Mutating a Nanobody Against a Lactobacillus DUF2087 Protein

The target is a DUF2087 domain-containing protein from Lactobacillus, possibly just one domain of it. Its binding site combines helical surfaces, loops and a short stretch of strand.

Target sequence: MGNQMMENKEIIARYLDNNGVVKTWPAKAKKRLLILQYLATKFEPTKKYSEQEVNLILMKYISDYVTRRRDLVENHLLSRTDDGRTYWLNTDASSSKN

Starting nanobody: QVQLQESGGGLVQAGGSLRLSCAASGTLFNVRATGWYRQAPGKERELVAGISSGGSTNYADSVKGRFTISRDNAKNTVYLQMNSLKPEDTAVYYCAVFVENPVVYGIVKVYWGQGTQVTVSS

All structures and binding effects here are computed, not measured in a laboratory. Numbering runs sequentially along each chain, without an antibody scheme. Residues belong to the binder unless identified as the target's. Each mutant is built on and compared with the baseline, the best design so far.

Initially, Arg32 in CDR1 and Asn58 in CDR2 hydrogen-bond to the target's Thr41–Thr46 stretch. CDR3 touches that stretch too, along with the helices and the region from target Leu89 to Asp92.

1. Problem: What does Glu100Gln/Val103Tyr/Val108Ile, all in CDR3, do to binding? Solution: It impairs predicted binding, so the baseline stays. Gln100, like glutamate, only grazes target Thr41, and position 103 moves from target Gln4 to Met5. Ile108 keeps target Thr91 but loses valine's contact with target Leu89 and its backbone hydrogen bond to target Asp92, a plausible cost.

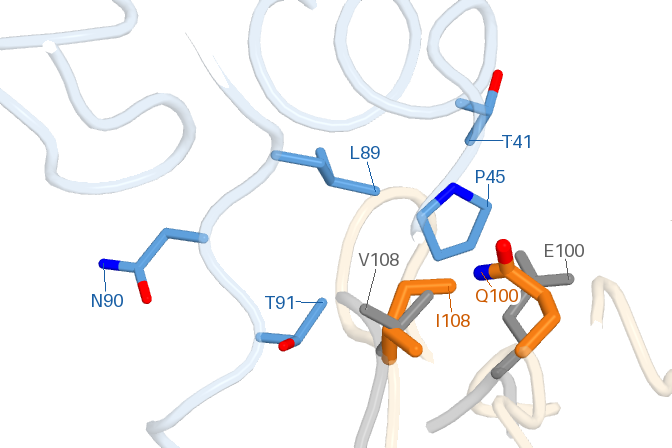
Val108Ile and Glu100Gln near target Thr41, Leu89 and Thr91, with old side chains gray, new ones orange and target residues blue. In every panel, a dashed line is a polar contact in that particular model; a bond that most other predictions lack is treated as absent in the text.

2. Problem: Would Phe98His/Val103Tyr hurt how the binder sticks? Solution: Yes, it is predicted to hurt badly, and it is dropped. No reliable binding arrangement emerges. Phe98 in CDR3 lies against target Pro45, Thr46 and Thr91, whose nonpolar surfaces may suit smaller, more polar histidine poorly, though Tyr103 could also contribute.

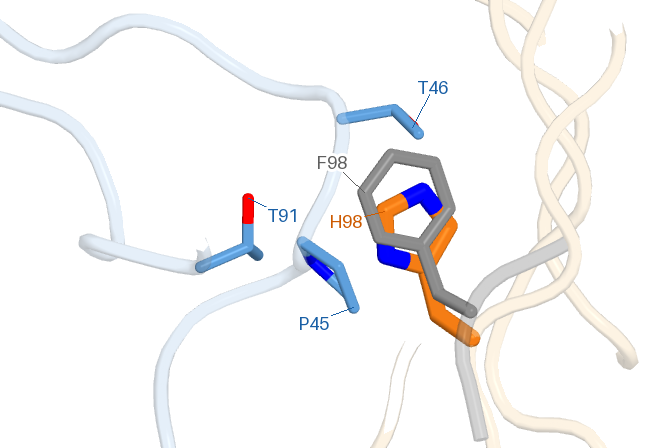
Phe98His beside target Pro45, Thr46 and Thr91.

3. Problem: Is Gly50Leu/Asn58Gln, in CDR2, predicted to strengthen or weaken binding? Solution: To weaken it greatly, so the baseline stands. The mutant cannot be placed with confidence. Asn58 hydrogen-bonds to target Thr46, backbone included, and longer glutamine may overshoot. Leucine also adds bulk where Gly50 skims that same threonine.

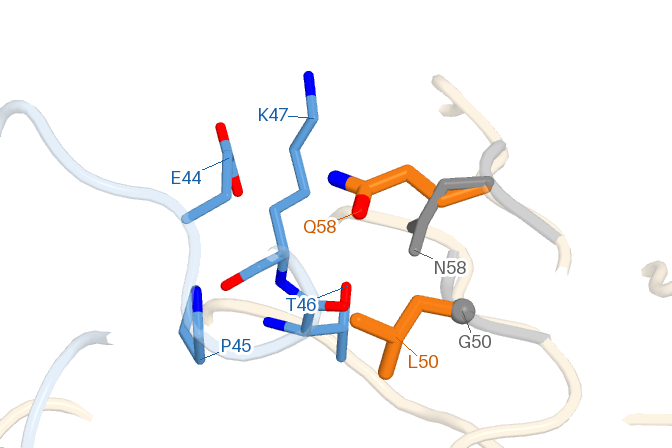
Asn58Gln and Gly50Leu overlaid on the baseline's pose, near target Pro45, Thr46 and Lys47.

4. Problem: What does Tyr105Leu/Val108Ile do to binding? Solution: It leaves predicted binding about unchanged and is not adopted. Tyr105 in CDR3 covers target Met5, Lys9, Ile12, Tyr38 and Thr41. Leucine keeps Met5 and Thr41 and adds target Gln37, so the aromatic ring seems dispensable. Here Ile108 preserves valine's contacts.

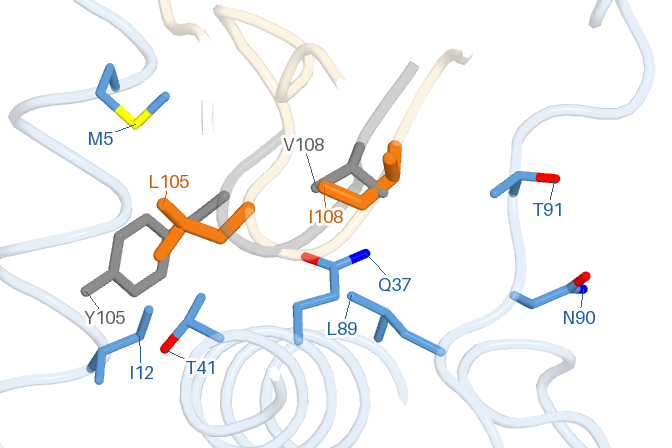
Tyr105Leu and Val108Ile with target Met5, Gln37, Thr41, Leu89 and Thr91.

5. Problem: Would Arg32Lys/Pro102Thr/Gly106His hurt binding? Solution: Yes, it is expected to, and the baseline remains. Lys32, lacking arginine's branched array of donors, keeps the hydrogen bond to target Thr41's backbone but loses the one to target Phe43. In CDR3, Thr102 makes no lasting contact, His106 meets target Gln37, and Tyr105 leaves target Lys9, Ile12 and Tyr38. The blame cannot be divided.

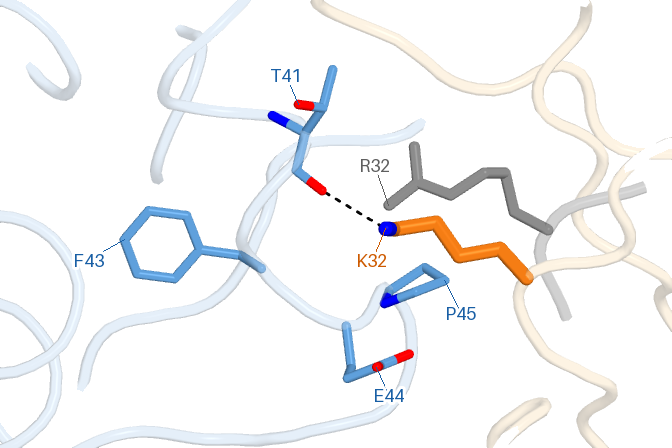
Arg32Lys near target Thr41, Phe43 and Pro45.

6. Problem: Is Tyr105Leu/Lys109Arg predicted to strengthen or weaken binding? Solution: To strengthen it, and both mutations enter the baseline. Leu105 retains target Met5 and Thr41. Lys109 in CDR3 only brushes target Asp92 and Ser94, whereas arginine rests against target Ser96. Its broader tip may help, but mutant 4 also differs at 108, so the credit is uncertain.

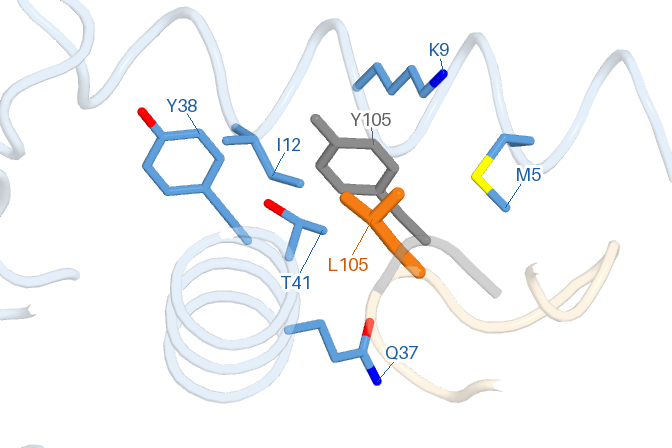
Tyr105Leu among target Met5, Lys9, Ile12, Tyr38 and Thr41.

7. Problem: What does Glu100Gln/Val103Tyr do to binding on this baseline? Solution: It enhances predicted binding, and both mutations carry forward. Neutral Gln100 grazes target Met5, while Tyr103 trades valine's contact with target Met1 for light touches on target Met5 and Asn8. The gain may be indirect, since Arg109 now forms a salt bridge with target Asp92. Mutant 1 carries the same pair, but with Ile108 and without Leu105 or Arg109.

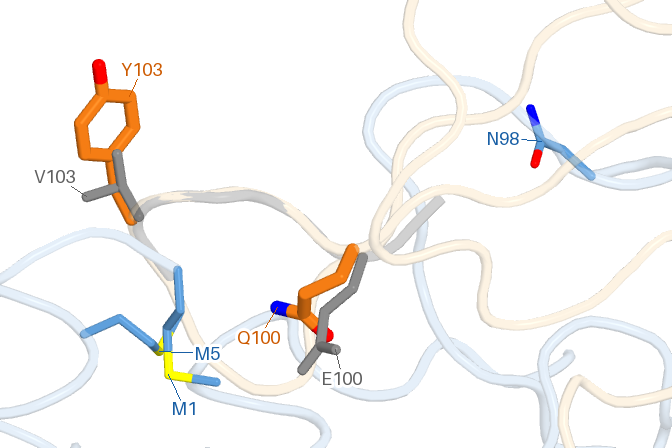
Val103Tyr and Glu100Gln near target Met1 and Met5.

8. Problem: Would Phe98His/Gly106Pro/Val108Ile hurt binding? Solution: Yes, severely in the prediction, so it is set aside. The binder shifts. His98 keeps only target Pro45. Pro106 leaves glycine's place near target Gln37 for target Ser94, and Ile108 moves to target Thr41, giving up target Pro45, Leu89, Thr91 and the Asp92 backbone bond. Rigid proline may reshape CDR3 just as its hold at 98 loosens.

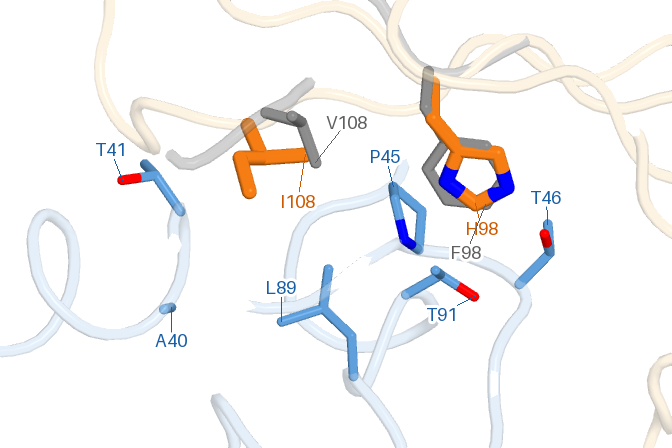
Val108Ile and Phe98His near target Thr41, Pro45, Leu89 and Thr91, with the baseline overlaid on the mutant's pose.

9. Problem: Is Phe98His/Val99Ile predicted to strengthen or weaken binding? Solution: To weaken it, leaving the baseline in place. His98 holds target Pro45 but loses target Thr46 and Thr91, although Leu105 gains target Gln37. Neither residue at 99 has a lasting target contact, so losing the phenyl ring is the likelier cause.

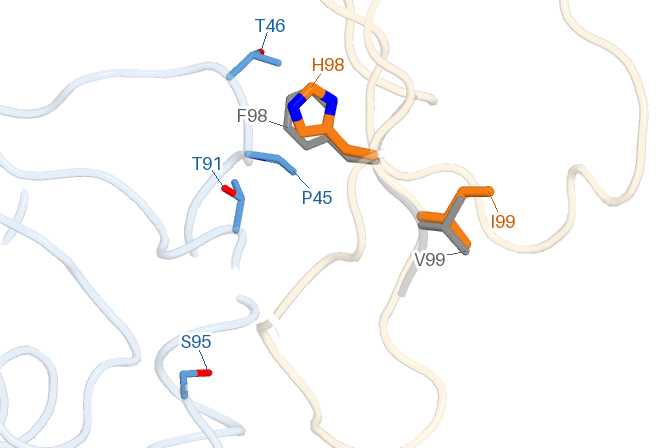
Phe98His and Val99Ile near target Pro45, Thr46 and Thr91.

10. Problem: What does Phe98Trp/Val104Pro/Leu105Phe do to binding? Solution: It sharply impairs predicted binding and is discarded. No trustworthy complex is found. Tryptophan may crowd Phe98's place, and proline constrains the backbone where Val104 meets target Gln37. Phenylalanine replaces leucine against target Met5, Tyr38 and Thr41, but tyrosine fits there in the starting design, so size alone is a weak explanation.

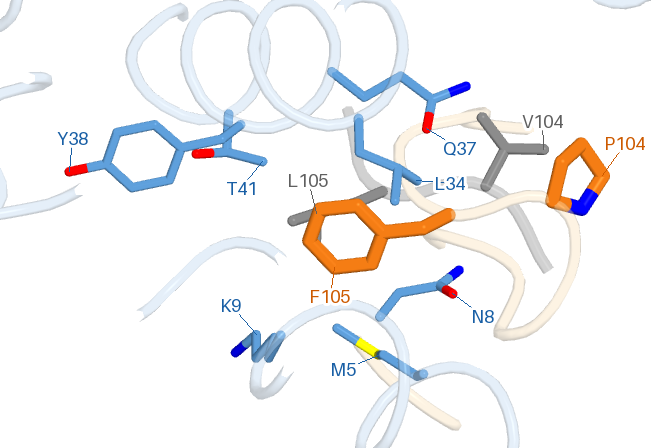
Leu105Phe and Val104Pro near target Met5, Gln37, Tyr38 and Thr41.

11. Problem: Would Gly106Pro/Val108Ile hurt binding? Solution: Yes, the predicted loss is large, and the baseline holds. In a shifted pose, Pro106 has no lasting contact. Ile108 keeps target Leu89 and Thr91 but loses target Pro45 and the Asp92 backbone bond. Val104 and Leu105 also lose their helix contacts, and new ones from Gln100 and Ile107 apparently fail to compensate.

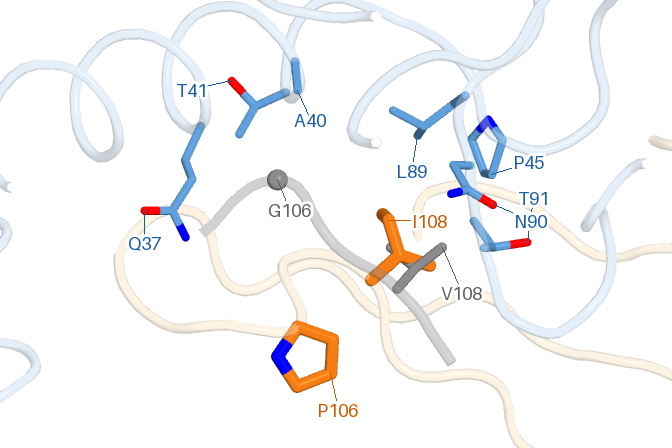
Val108Ile and Gly106Pro near target Gln37, Thr41, Leu89 and Thr91.

12. Problem: Is Ala33Asn/Asn58Tyr/Val110Pro predicted to strengthen or weaken binding? Solution: To weaken it greatly, so nothing is kept. Asn33 in CDR1 still touches target Pro45, and Pro110 in CDR3 settles against target Thr91 with a backbone hydrogen bond to target Ser95. But bulky Tyr58 lies on target Lys47 and Lys48 without bonding to target Thr46, and Arg32 loses its bonds to the target backbone. These polar losses probably outweigh the gains.

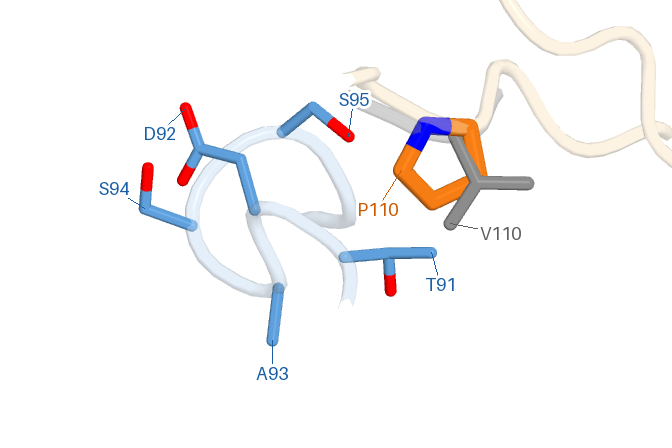
Val110Pro beside target Thr91, Asp92 and Ser95.

13. Problem: What does Leu105Ile/Gly106Arg/Val108Leu do to binding? Solution: It heavily impairs predicted binding and is not retained. With no dependable pose, the cause is unclear. Arginine adds length and charge where glycine skims target Gln37, Ala40, Thr41 and Leu89. The other mutations alter side-chain branching against target Met5 and Tyr38 (at 105) and Leu89 and Thr91 (at 108).

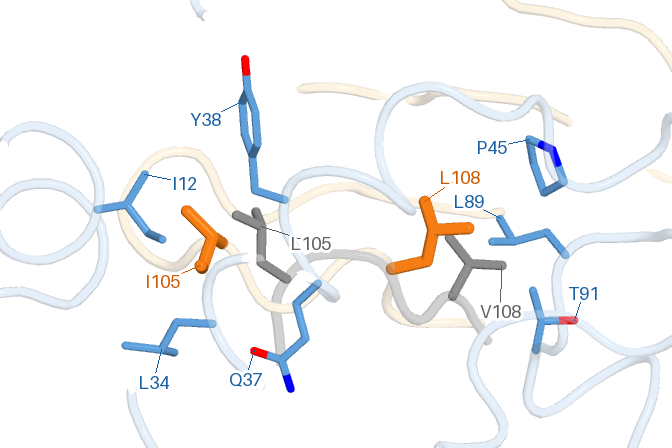
Leu105Ile and Val108Leu near target Tyr38, Pro45, Leu89 and Thr91.

14. Problem: Would Phe98His/Gly106Pro hurt binding? Solution: Yes, it is predicted to, and the baseline is unchanged. His98 loses target Thr91, and Pro106 makes no lasting contact. As the binder shifts, Gln100, Pro102 and Tyr103 gain helix contacts while Val104 and Leu105 lose theirs. The drop is milder than in mutant 8, suggesting that Val108Ile is costly in this combination.

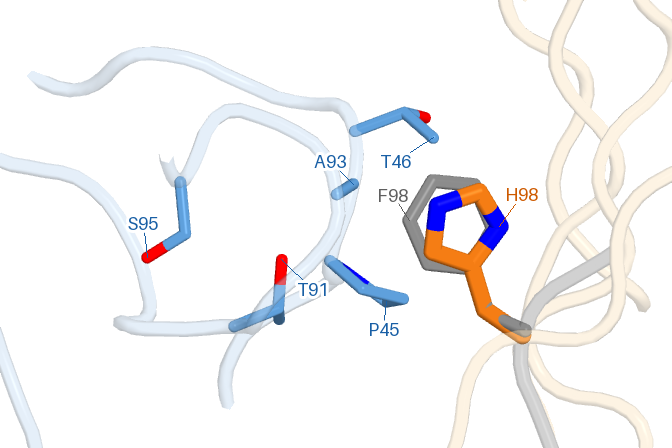
Phe98His near target Pro45, Thr46 and Thr91.

15. Problem: Is Asn58Gln/Val108Glu predicted to strengthen or weaken binding? Solution: To weaken it greatly, so it is dropped. The binder docks differently, with Gln58 against target Gln52, Asn55, Met59 and Tyr65, and Glu108 forming a salt bridge with target Lys60. The original site probably disfavors both a longer amide at target Thr46 and a charge against target Leu89.

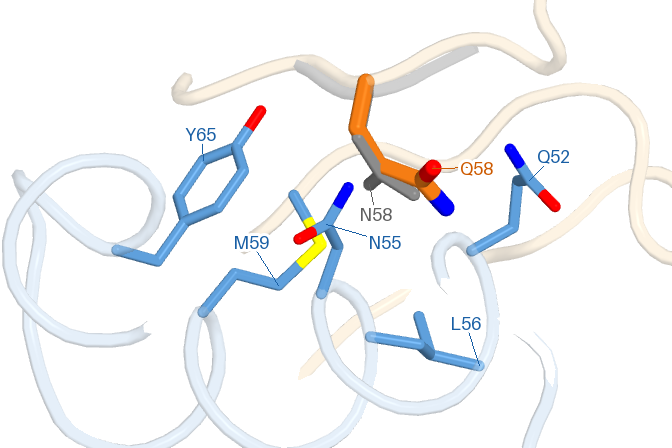
Asn58Gln near target Gln52, Asn55, Met59 and Tyr65, with the baseline overlaid on the mutant's pose.

16. Problem: What does Phe29Ser/Gly106Pro/Val108Ile do to binding? Solution: It enhances predicted binding and becomes the baseline. The pose shifts, with Pro106 making no lasting contact and Ile108 on target Leu89 and Thr91. Arg32 gains target Glu44 but loses its bond to target Phe43, framework Tyr37 reaches target Ala93, and Asn58 nestles against target Thr46. Val104 leaves target Gln37, and Leu105 leaves target Met5. Only Phe29Ser, in CDR1, separates this from mutant 11, so it accounts for the reversal. Neither residue at 29 steadily touches the target, so direct contacts do not explain why; altered loop conformation is one possibility.

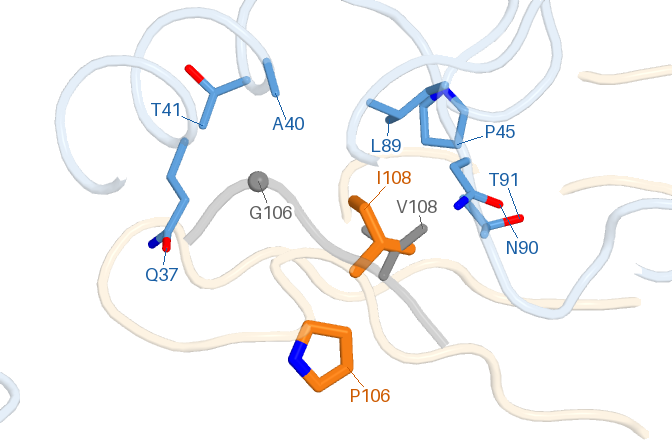
Val108Ile and Gly106Pro with target Gln37, Thr41, Pro45, Leu89 and Thr91.

17. Problem: Would Gln100Arg/Tyr103Asn/Ile108Phe hurt binding? Solution: Yes, it is expected to hurt badly, and the baseline stays. Tyr103 now covers target Met5, Asn8, Lys9 and Ile12, with a backbone hydrogen bond to Asn8, whereas small Asn103 only grazes Lys9. Arg100 keeps target Thr41, but Phe108 loses target Thr91, and the shifted binder sheds packing at Arg32 and Asn58. Losing the tyrosine is probably part of the cost.

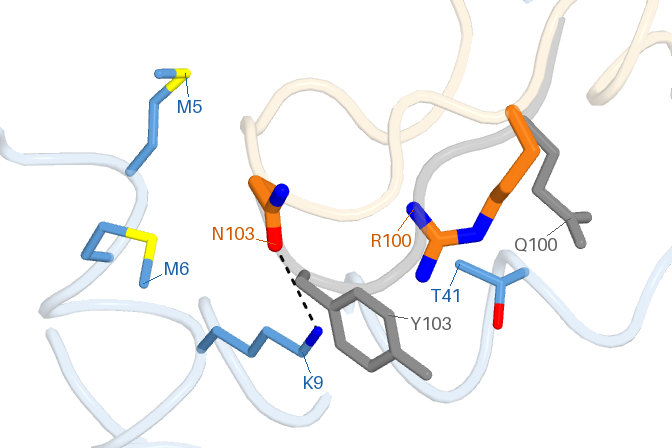
Tyr103Asn and Gln100Arg near target Met5, Lys9 and Thr41, with the baseline overlaid on the mutant's pose.

The best design is mutant 16, carrying Phe29Ser/Glu100Gln/Val103Tyr/Tyr105Leu/Gly106Pro/Val108Ile/Lys109Arg. It is predicted to bind far better than the start, through a confidently modelled interface.

Final nanobody: QVQLQESGGGLVQAGGSLRLSCAASGTLSNVRATGWYRQAPGKERELVAGISSGGSTNYADSVKGRFTISRDNAKNTVYLQMNSLKPEDTAVYYCAVFVQNPYVLPIIRVYWGQGTQVTVSS

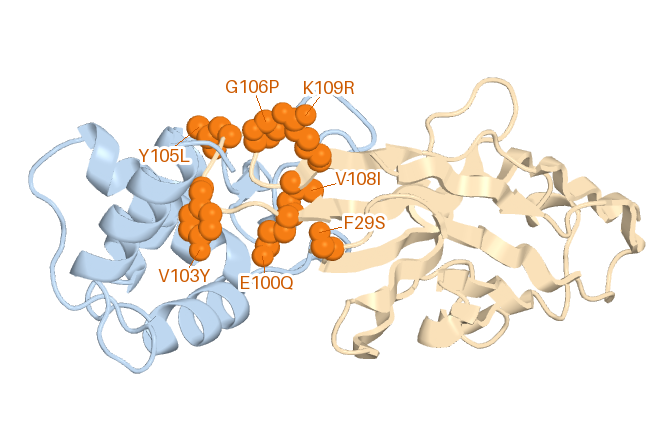
The final complex, with the target pale blue, the binder pale orange and side chains differing from the start as orange spheres.

The predictions favor a binder that grips the target's Thr41–Lys47 stretch: Arg32 bonding to Thr41's backbone, the short amide of Asn58 bonding to Thr46, and Phe98 bridging Pro45, Thr46 and Thr91. On the target's helices, they favor a broad aromatic at 103 over Met5 to Ile12, and nonpolar Leu105 and Ile107 near Gln37. Target Leu89 and Thr91 suit valine or isoleucine at 108, depending on context.

The predictions disfavor combinations that put histidine or tryptophan at 98, larger residues at 58, bulk at 106, or leucine, phenylalanine or glutamate at 108, though none of these is tested alone. Pro106 with Ile108 is favored only alongside Ser29, so a position outside the interface can decide whether a CDR3 change pays off.